# Fitting a nanobody to a DUF2493 domain-containing protein

A protein surface that mixes oily and charged side chains poses a chemical problem: a binder must cover the oily groups without stranding charges away from water. Here the surface belongs to a DUF2493 domain-containing protein, and the binder is a nanobody.

Target sequence: MGLRILITGSRTWADRAMIRAALAEVWNPDSVLVSGACPNGADALCEACWAHWGGKIERHPADWDRYGRRAGFVRNEEIVKAGADVCLAFIRGNSAGASNTAKLAQEAGIETRIFRSAITT

Starting nanobody: EVQLVESGGGLVQPGGSLRLSCAASGFSSNYFPMSWVRQAPGKGLEWVATISRRGDKTDYVDSVKGRFTISRDNAKKSLYLQMNSLRAEDTAVYYCAKIRRVGGRMEILYRGQGTLVTVSS

Computed backbone of the complex, before any changes:
Amino acid sequence: MGLRILITGSRTWADRAMIRAALAEVWNPDSVLVSGACPNGADALCEACWAHWGGKIERHPADWDRYGRRAGFVRNEEIVKAGADVCLAFIRGNSAGASNTAKLAQEAGIETRIFRSAITT
Amino acid sequence: EVQLVESGGGLVQPGGSLRLSCAASGFSSNYFPMSWVRQAPGKGLEWVATISRRGDKTDYVDSVKGRFTISRDNAKKSLYLQMNSLRAEDTAVYYCAKIRRVGGRMEILYRGQGTLVTVSS
């Protein structure tokens, strides 16, 4: 039985090196990466890195058809309720979705690590 | 292979003290909170204390606050429980553990074989 590594972050996150370093600290081949399955940004980079290492990924896409614009928040609550051993949050600028998941994780008592990228053009 | 090995249990009189130790290997223990849990004879598992990965935050079950101190030495991959003012109700097998909270309940991801603490006249 392995660890559950929750990741969340900005859809505009681009710093691959920071993601690789953060994931390396918690890497174990028996652990699972828990992702919101956003196709861009932190989710996509974390999934690519973890998959490259041969790791398992548990995806939780938002159900936009069922919940409309609340779908992201409903999904984030479900992810946190399922439990995690650590939350890694990669926040660039003002990311309400990533900040929401990190806050929920902290409130649930999940060790939460926040990484911030410099804003560049 | 994950290994958690507890030591330091024994027989002690009420009001006495013991210090439990735990050596961790086989997972990245330094990067996660660690816990002590205990099981009194004929009872279920009870969470006792948790310490953050850096050791700067601690939390305790109410019945041991002010009497027990959890600490860690990450250079040695070790976890400790200093138990003072021991009472008969502290009699239990004590386990070093990595736990995960799922909803409102505790799941034990890893634990050792335990060390017996007996508080008796």

All structures and binding changes here are computed, and none has been measured. Residues are numbered sequentially along each chain, not by an antibody scheme. The starting nanobody, which has no reliably modelled placement on the target, is the first running best.

1. Problem: Is the variant with R100K and G103A, both in the CDR3 loop, predicted to bind less well than the running best? Solution: Yes, weaker binding is predicted. Neither design docks convincingly, so contacts cannot explain the loss, and both substitutions are dropped.

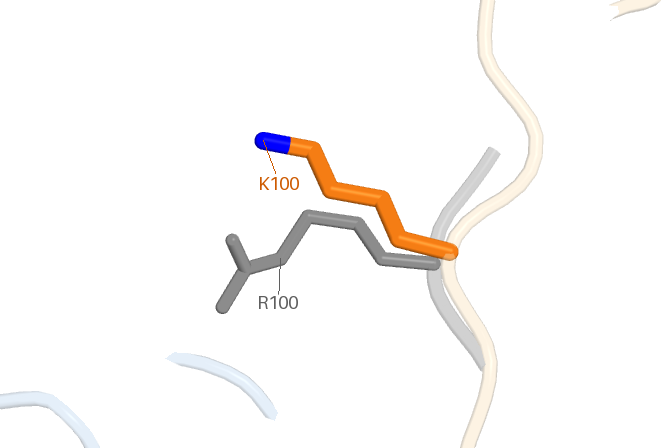
R100K, with the old binder laid onto the new pose and no target residue near enough to draw; close-ups show old side chains in gray, new ones in orange and target residues in blue. Throughout, dashed lines are the polar contacts of just the one model drawn; the text follows the consensus of the predictions, so the two can differ.

2. Problem: What's the verdict on G103D? Solution: Favourable: predicted binding improves. The nanobody now has a credible placement, with its Asp103 making a backbone-to-backbone hydrogen bond to target Lys81. Glycine has the same backbone atoms, so aspartate may help by restraining the loop. G103D is kept.

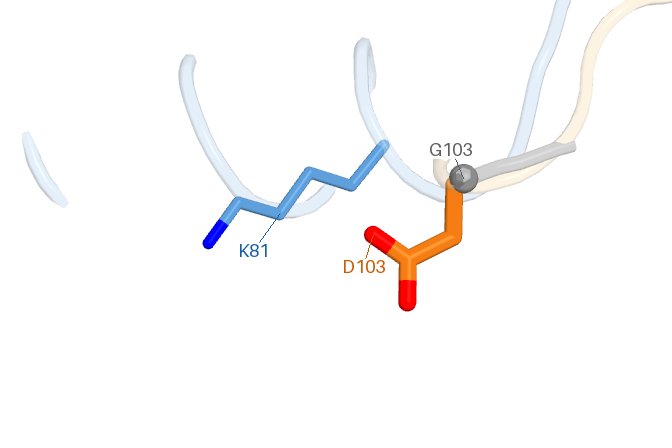
G103D beside target Lys81.

3. Problem: Would I99V, in CDR3, be considered an affinity-maturing change? Solution: No, predicted affinity stays about flat. Either side chain only grazes target Asp85, so one carbon fewer probably matters little. Ile99 stays.

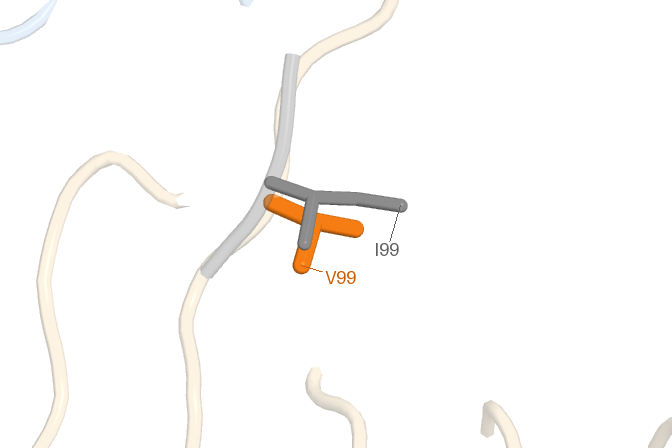
I99V, with no target residue near enough to draw.

4. Problem: Can you tell me whether Y110Q improves or worsens binding? Solution: It is predicted to worsen it greatly. Binder Tyr110, in CDR3, only brushes target Met1, Gly2 and Leu3, yet with glutamine the placement becomes uncertain. Such light contact hardly explains the loss; perhaps the ring supports the loop. Tyr110 stays.

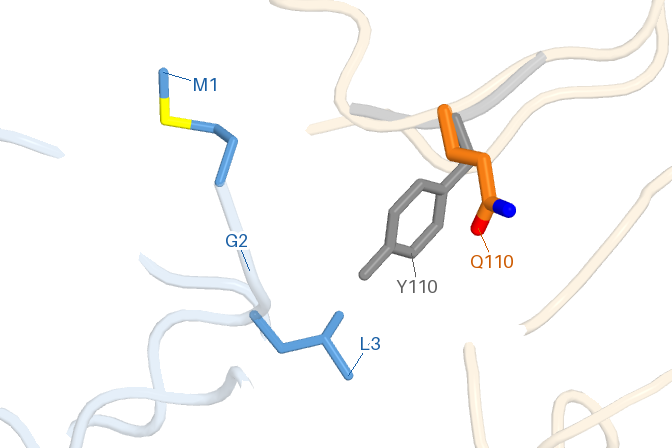
Y110Q laid onto the earlier pose, with target Met1, Gly2 and Leu3.

5. Problem: How does binding shift, if at all, with R100N? Solution: It shifts far downward in the prediction. Binder Arg100 forms a salt bridge with target Asp85, hydrogen-bonds to the Gly2 backbone, and rests against Gly83 and the like-charged Arg4. Short, neutral asparagine probably cannot replace those links, and no dependable placement remains. Arg100 stays.

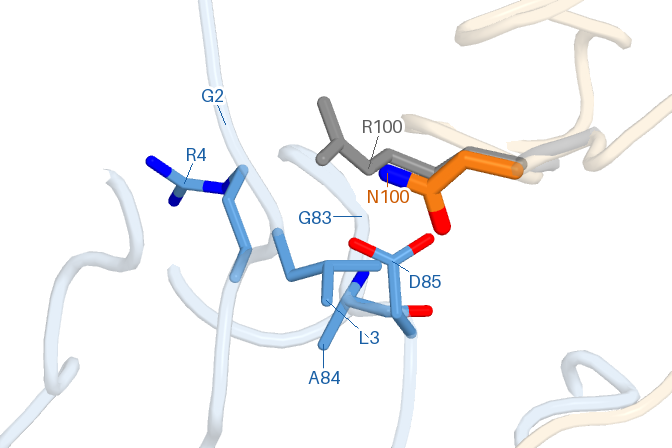
R100N laid onto the earlier pose, with target residues including Gly2, Arg4, Gly83 and Asp85.

6. Problem: Is the nanobody predicted to bind better with E107F, in CDR3? Solution: Yes, it is expected to. Binder Glu107 has no lasting target contact, whereas phenylalanine lies against target Met1, plausibly sheltering its oily side chain. E107F joins the running best.

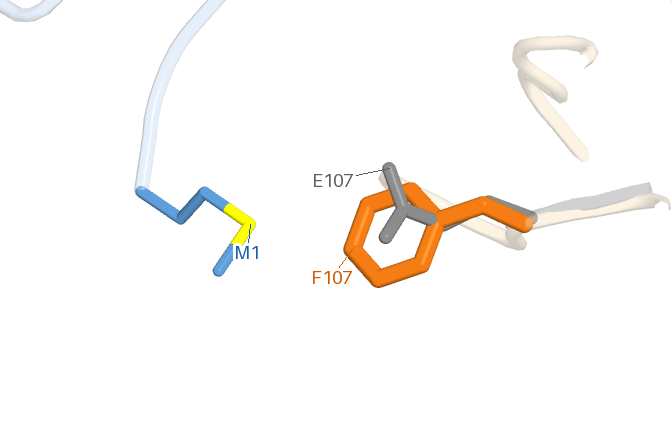
E107F beside target Met1.

7. Problem: Would the K98N variant be expected to bind less well than the running best? Solution: Yes, much weaker binding is predicted. Binder Lys98, in CDR3, presses against target Asp85 and forms a salt bridge with it. The variant docks differently, its asparagine just skimming target Ala21, which suggests that the charge pair anchors the nanobody. Lys98 stays.

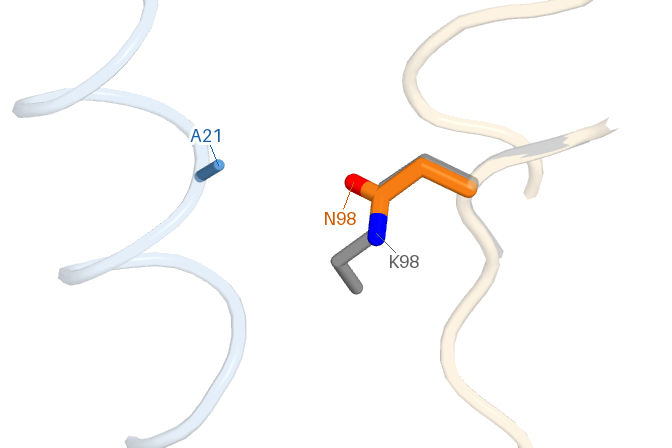
K98N near target Ala21, with the old binder laid onto the new pose.

8. Problem: What's the verdict on R53Y, in CDR2, together with D103E? Solution: Favourable: computed binding improves. Binder Arg53 has a salt bridge to target Glu111 but sits near the positive Arg113. Tyrosine lies against both, makes a backbone hydrogen bond to Glu111 and presumably relieves the repulsion. Binder Glu103 loses the backbone bond to target Lys81, while binder Lys98 and Tyr110 settle against target Leu3. This variant cannot divide the credit, and both substitutions are kept.

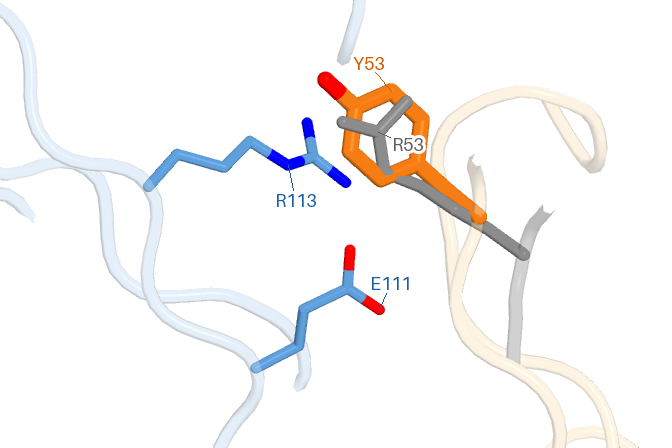
R53Y beside target Glu111 and Arg113.

9. Problem: Would the reversal E103D be considered an affinity-maturing change? Solution: No, it sharply erodes predicted affinity. Aspartate restores the backbone bond to target Lys81, which glutamate only grazes, but binder Ser28 loses its hydrogen bonds to target Asn28. The local bond may come at the expense of fit elsewhere. With Tyr53 present, Glu103 is preferred, and it stays.

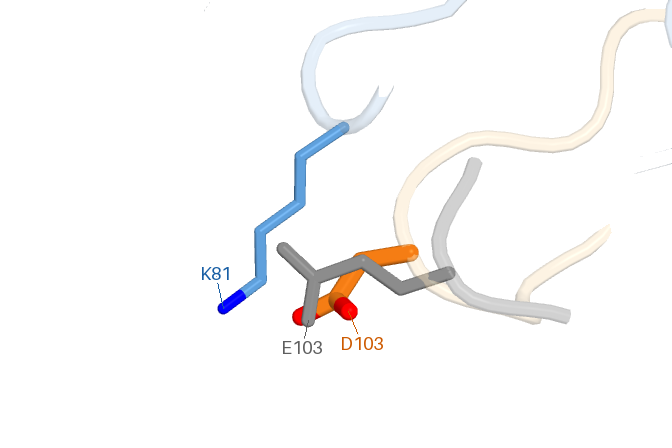
E103D beside target Lys81.

10. Problem: Does S28N, in CDR1, improve or worsen binding? Solution: It improves modelled binding. The binder trades serine's hydrogen bonds to target Asn28 for one from its new asparagine to the target Glu25 backbone. Target Arg113 also changes partners, losing a backbone bond from binder Tyr31 and gaining a hydrogen bond with binder Tyr53. The benefit may lie in that rearrangement. S28N is kept.

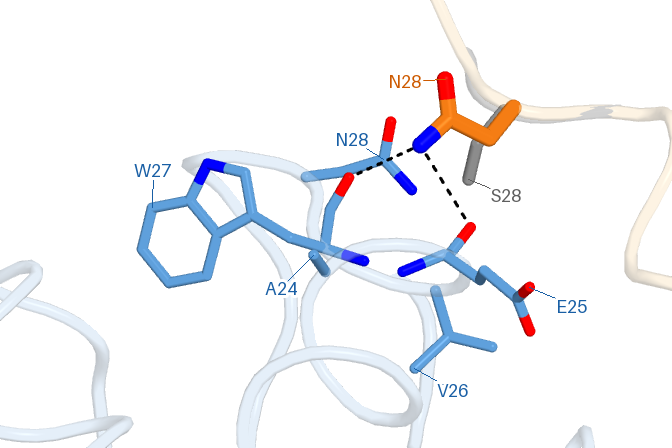
S28N beside target residues Ala24 through Asn28.

11. Problem: How does binding shift, if at all, with Y31L in CDR1? Solution: Predicted binding drops steeply. Binder Tyr31 rests on target Glu25; leucine does too, adding contact with Val26 and a backbone bond to Arg113. However, binder Asn28 and Tyr53 lose their hydrogen bonds to target Glu25 and Arg113 respectively, and binder Phe32 leaves Val26. Tyrosine may keep these partners aligned, and it stays.

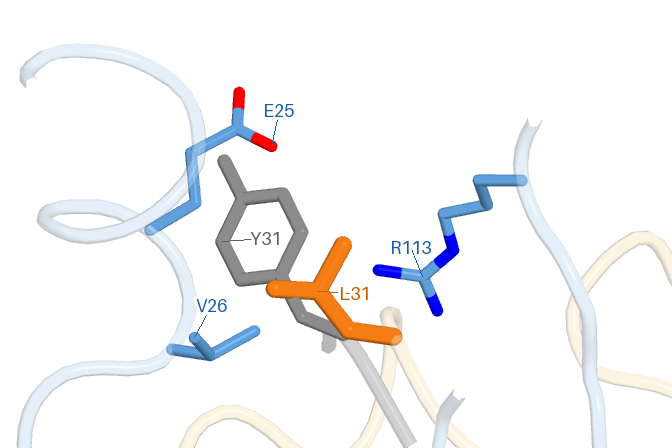
Y31L beside target Glu25, Val26 and Arg113.

12. Problem: Is the nanobody expected to bind better with F32N, also in CDR1? Solution: No, it is predicted to bind far worse. Binder Phe32 nestles among target Leu3, Ile5, Val26, Asp85 and Val86, a mostly oily patch likely to suit a large ring. Small, polar asparagine only brushes target Met1 and Leu3. The nanobody shifts, gaining a backbone bond from Glu103 but losing contacts made by its Asn28, Lys98 and Val102. Phe32 stays.

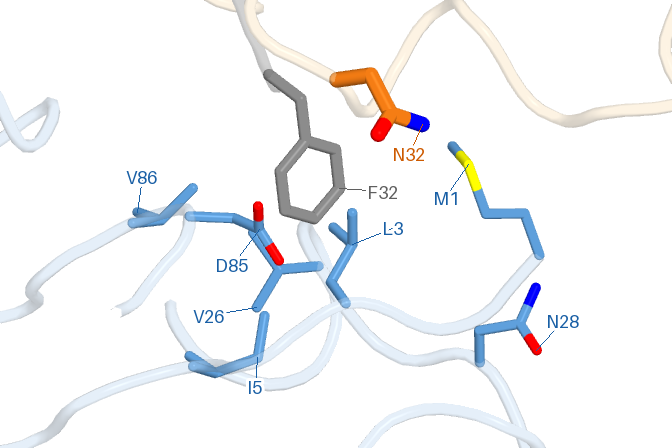
F32N with target residues including Leu3, Ile5, Val26, Asp85 and Val86.

13. Problem: Is the N28T variant expected to bind less well than the running best? Solution: Yes, weaker binding is predicted. Threonine keeps the bond to the target Glu25 backbone and adds bonds to target Asn28. Yet, as with serine here, target Arg113 bonds with the binder's Tyr31 backbone instead of Tyr53, which may be the poorer arrangement. Binder Asn28 stays.

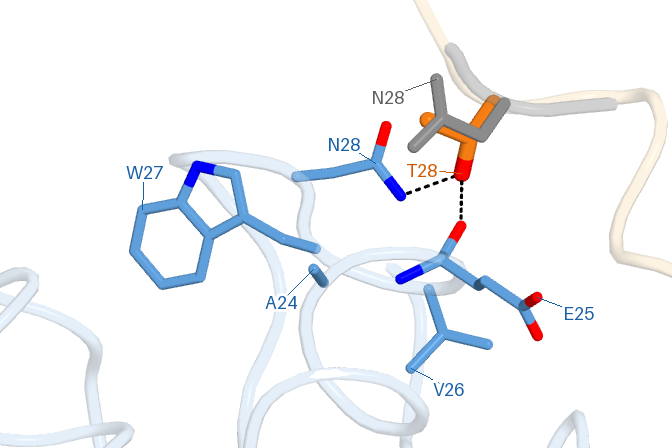
N28T beside target residues Ala24 through Asn28.

14. Problem: What's the verdict on V102Y, in CDR3? Solution: Unfavourable, with much weaker binding predicted. Binder Val102 sits against target Ala82, whereas tyrosine loses that contact and scarcely meets target Lys81. The ring is probably too bulky for this spot. Val102 stays.

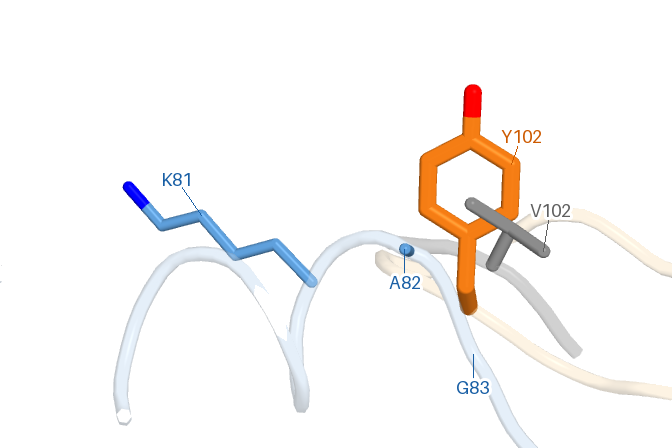
V102Y beside target Lys81, Ala82 and Gly83.

15. Problem: Would Y31T be considered an affinity-maturing change? Solution: No, computed affinity erodes badly. Threonine keeps tyrosine's contact with target Glu25, adds a hydrogen bond to its backbone and makes a backbone bond to target Arg113. These contacts do not explain the loss, though the leucine result also suggests a role for the ring. Tyr31 stays.

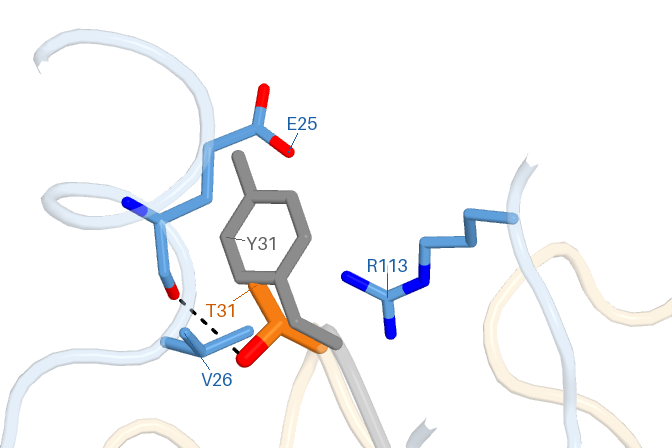
Y31T beside target Glu25, Val26 and Arg113.

16. Problem: Does N28S with P33R, both in CDR1, improve or worsen binding? Solution: The pair greatly worsens predicted binding. Serine loses the bond to the target Glu25 backbone and only skims Glu25 through Trp27, while binder Tyr53 loses its bond to target Arg113. Arginine retains proline's contact with target Glu111 and adds a bond to the Gly109 backbone. Neither substitution can be blamed alone, and both are dropped.

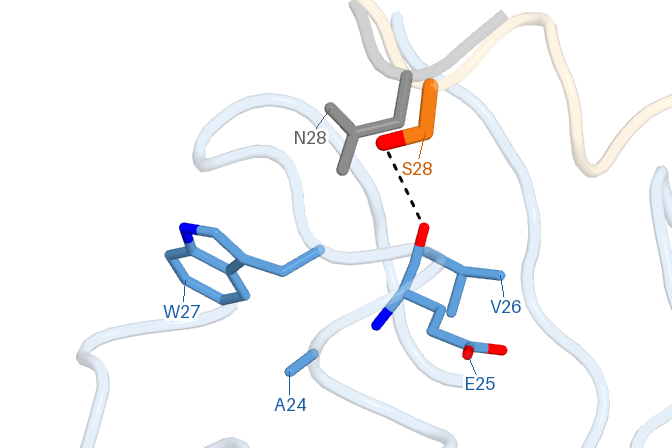
N28S beside target residues Ala24 through Trp27.

The overall best is variant 10, which carries S28N, R53Y, G103E and E107F relative to the start. It is predicted to bind far better than the starting nanobody, through a confidently modelled interface.

Final sequence: EVQLVESGGGLVQPGGSLRLSCAASGFNSNYFPMSWVRQAPGKGLEWVATISYRGDKTDYVDSVKGRFTISRDNAKKSLYLQMNSLRAEDTAVYYCAKIRRVEGRMFILYRGQGTLVTVSS

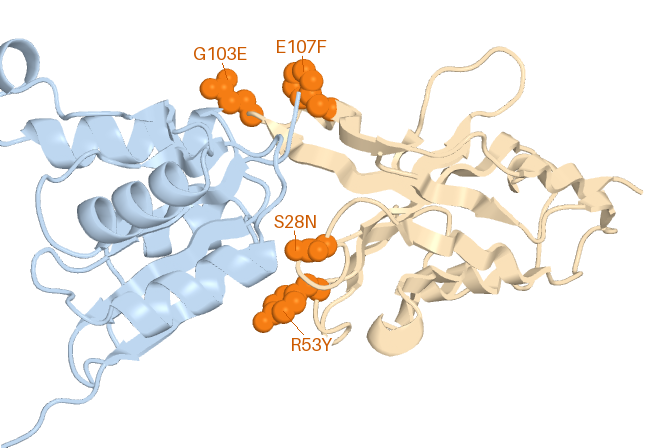
The whole final complex, with the target in pale blue, the binder in pale orange and side chains that differ from the start as orange spheres.

What does this target want? The predictions favor an oily contact supported by charge pairs. Binder Phe32 covers the patch around target Leu3, while the long, positive Lys98 and Arg100 both pair with target Asp85. Binder Leu109 and Tyr110 lie on the target's N-terminal stretch, and compact Val102 meets target Ala82. Phenylalanine is favored over glutamate at binder position 107, although its Met1 contact does not persist in the final model, and glutamate is favored over aspartate at 103.

In the other loops, the predictions favor binder Asn28 and Tyr31 against target Glu25. Binder Pro33 and Tyr53 meet target Glu111, with Tyr53 also bonding to Arg113, though neither position is varied alone. The predictions argue against short, neutral residues at binder positions 98 and 100, removing the rings at 31, 32 or 110, and a bulky ring at 102. They also discourage chasing hydrogen bonds alone, since several variants gain them and still lose predicted affinity.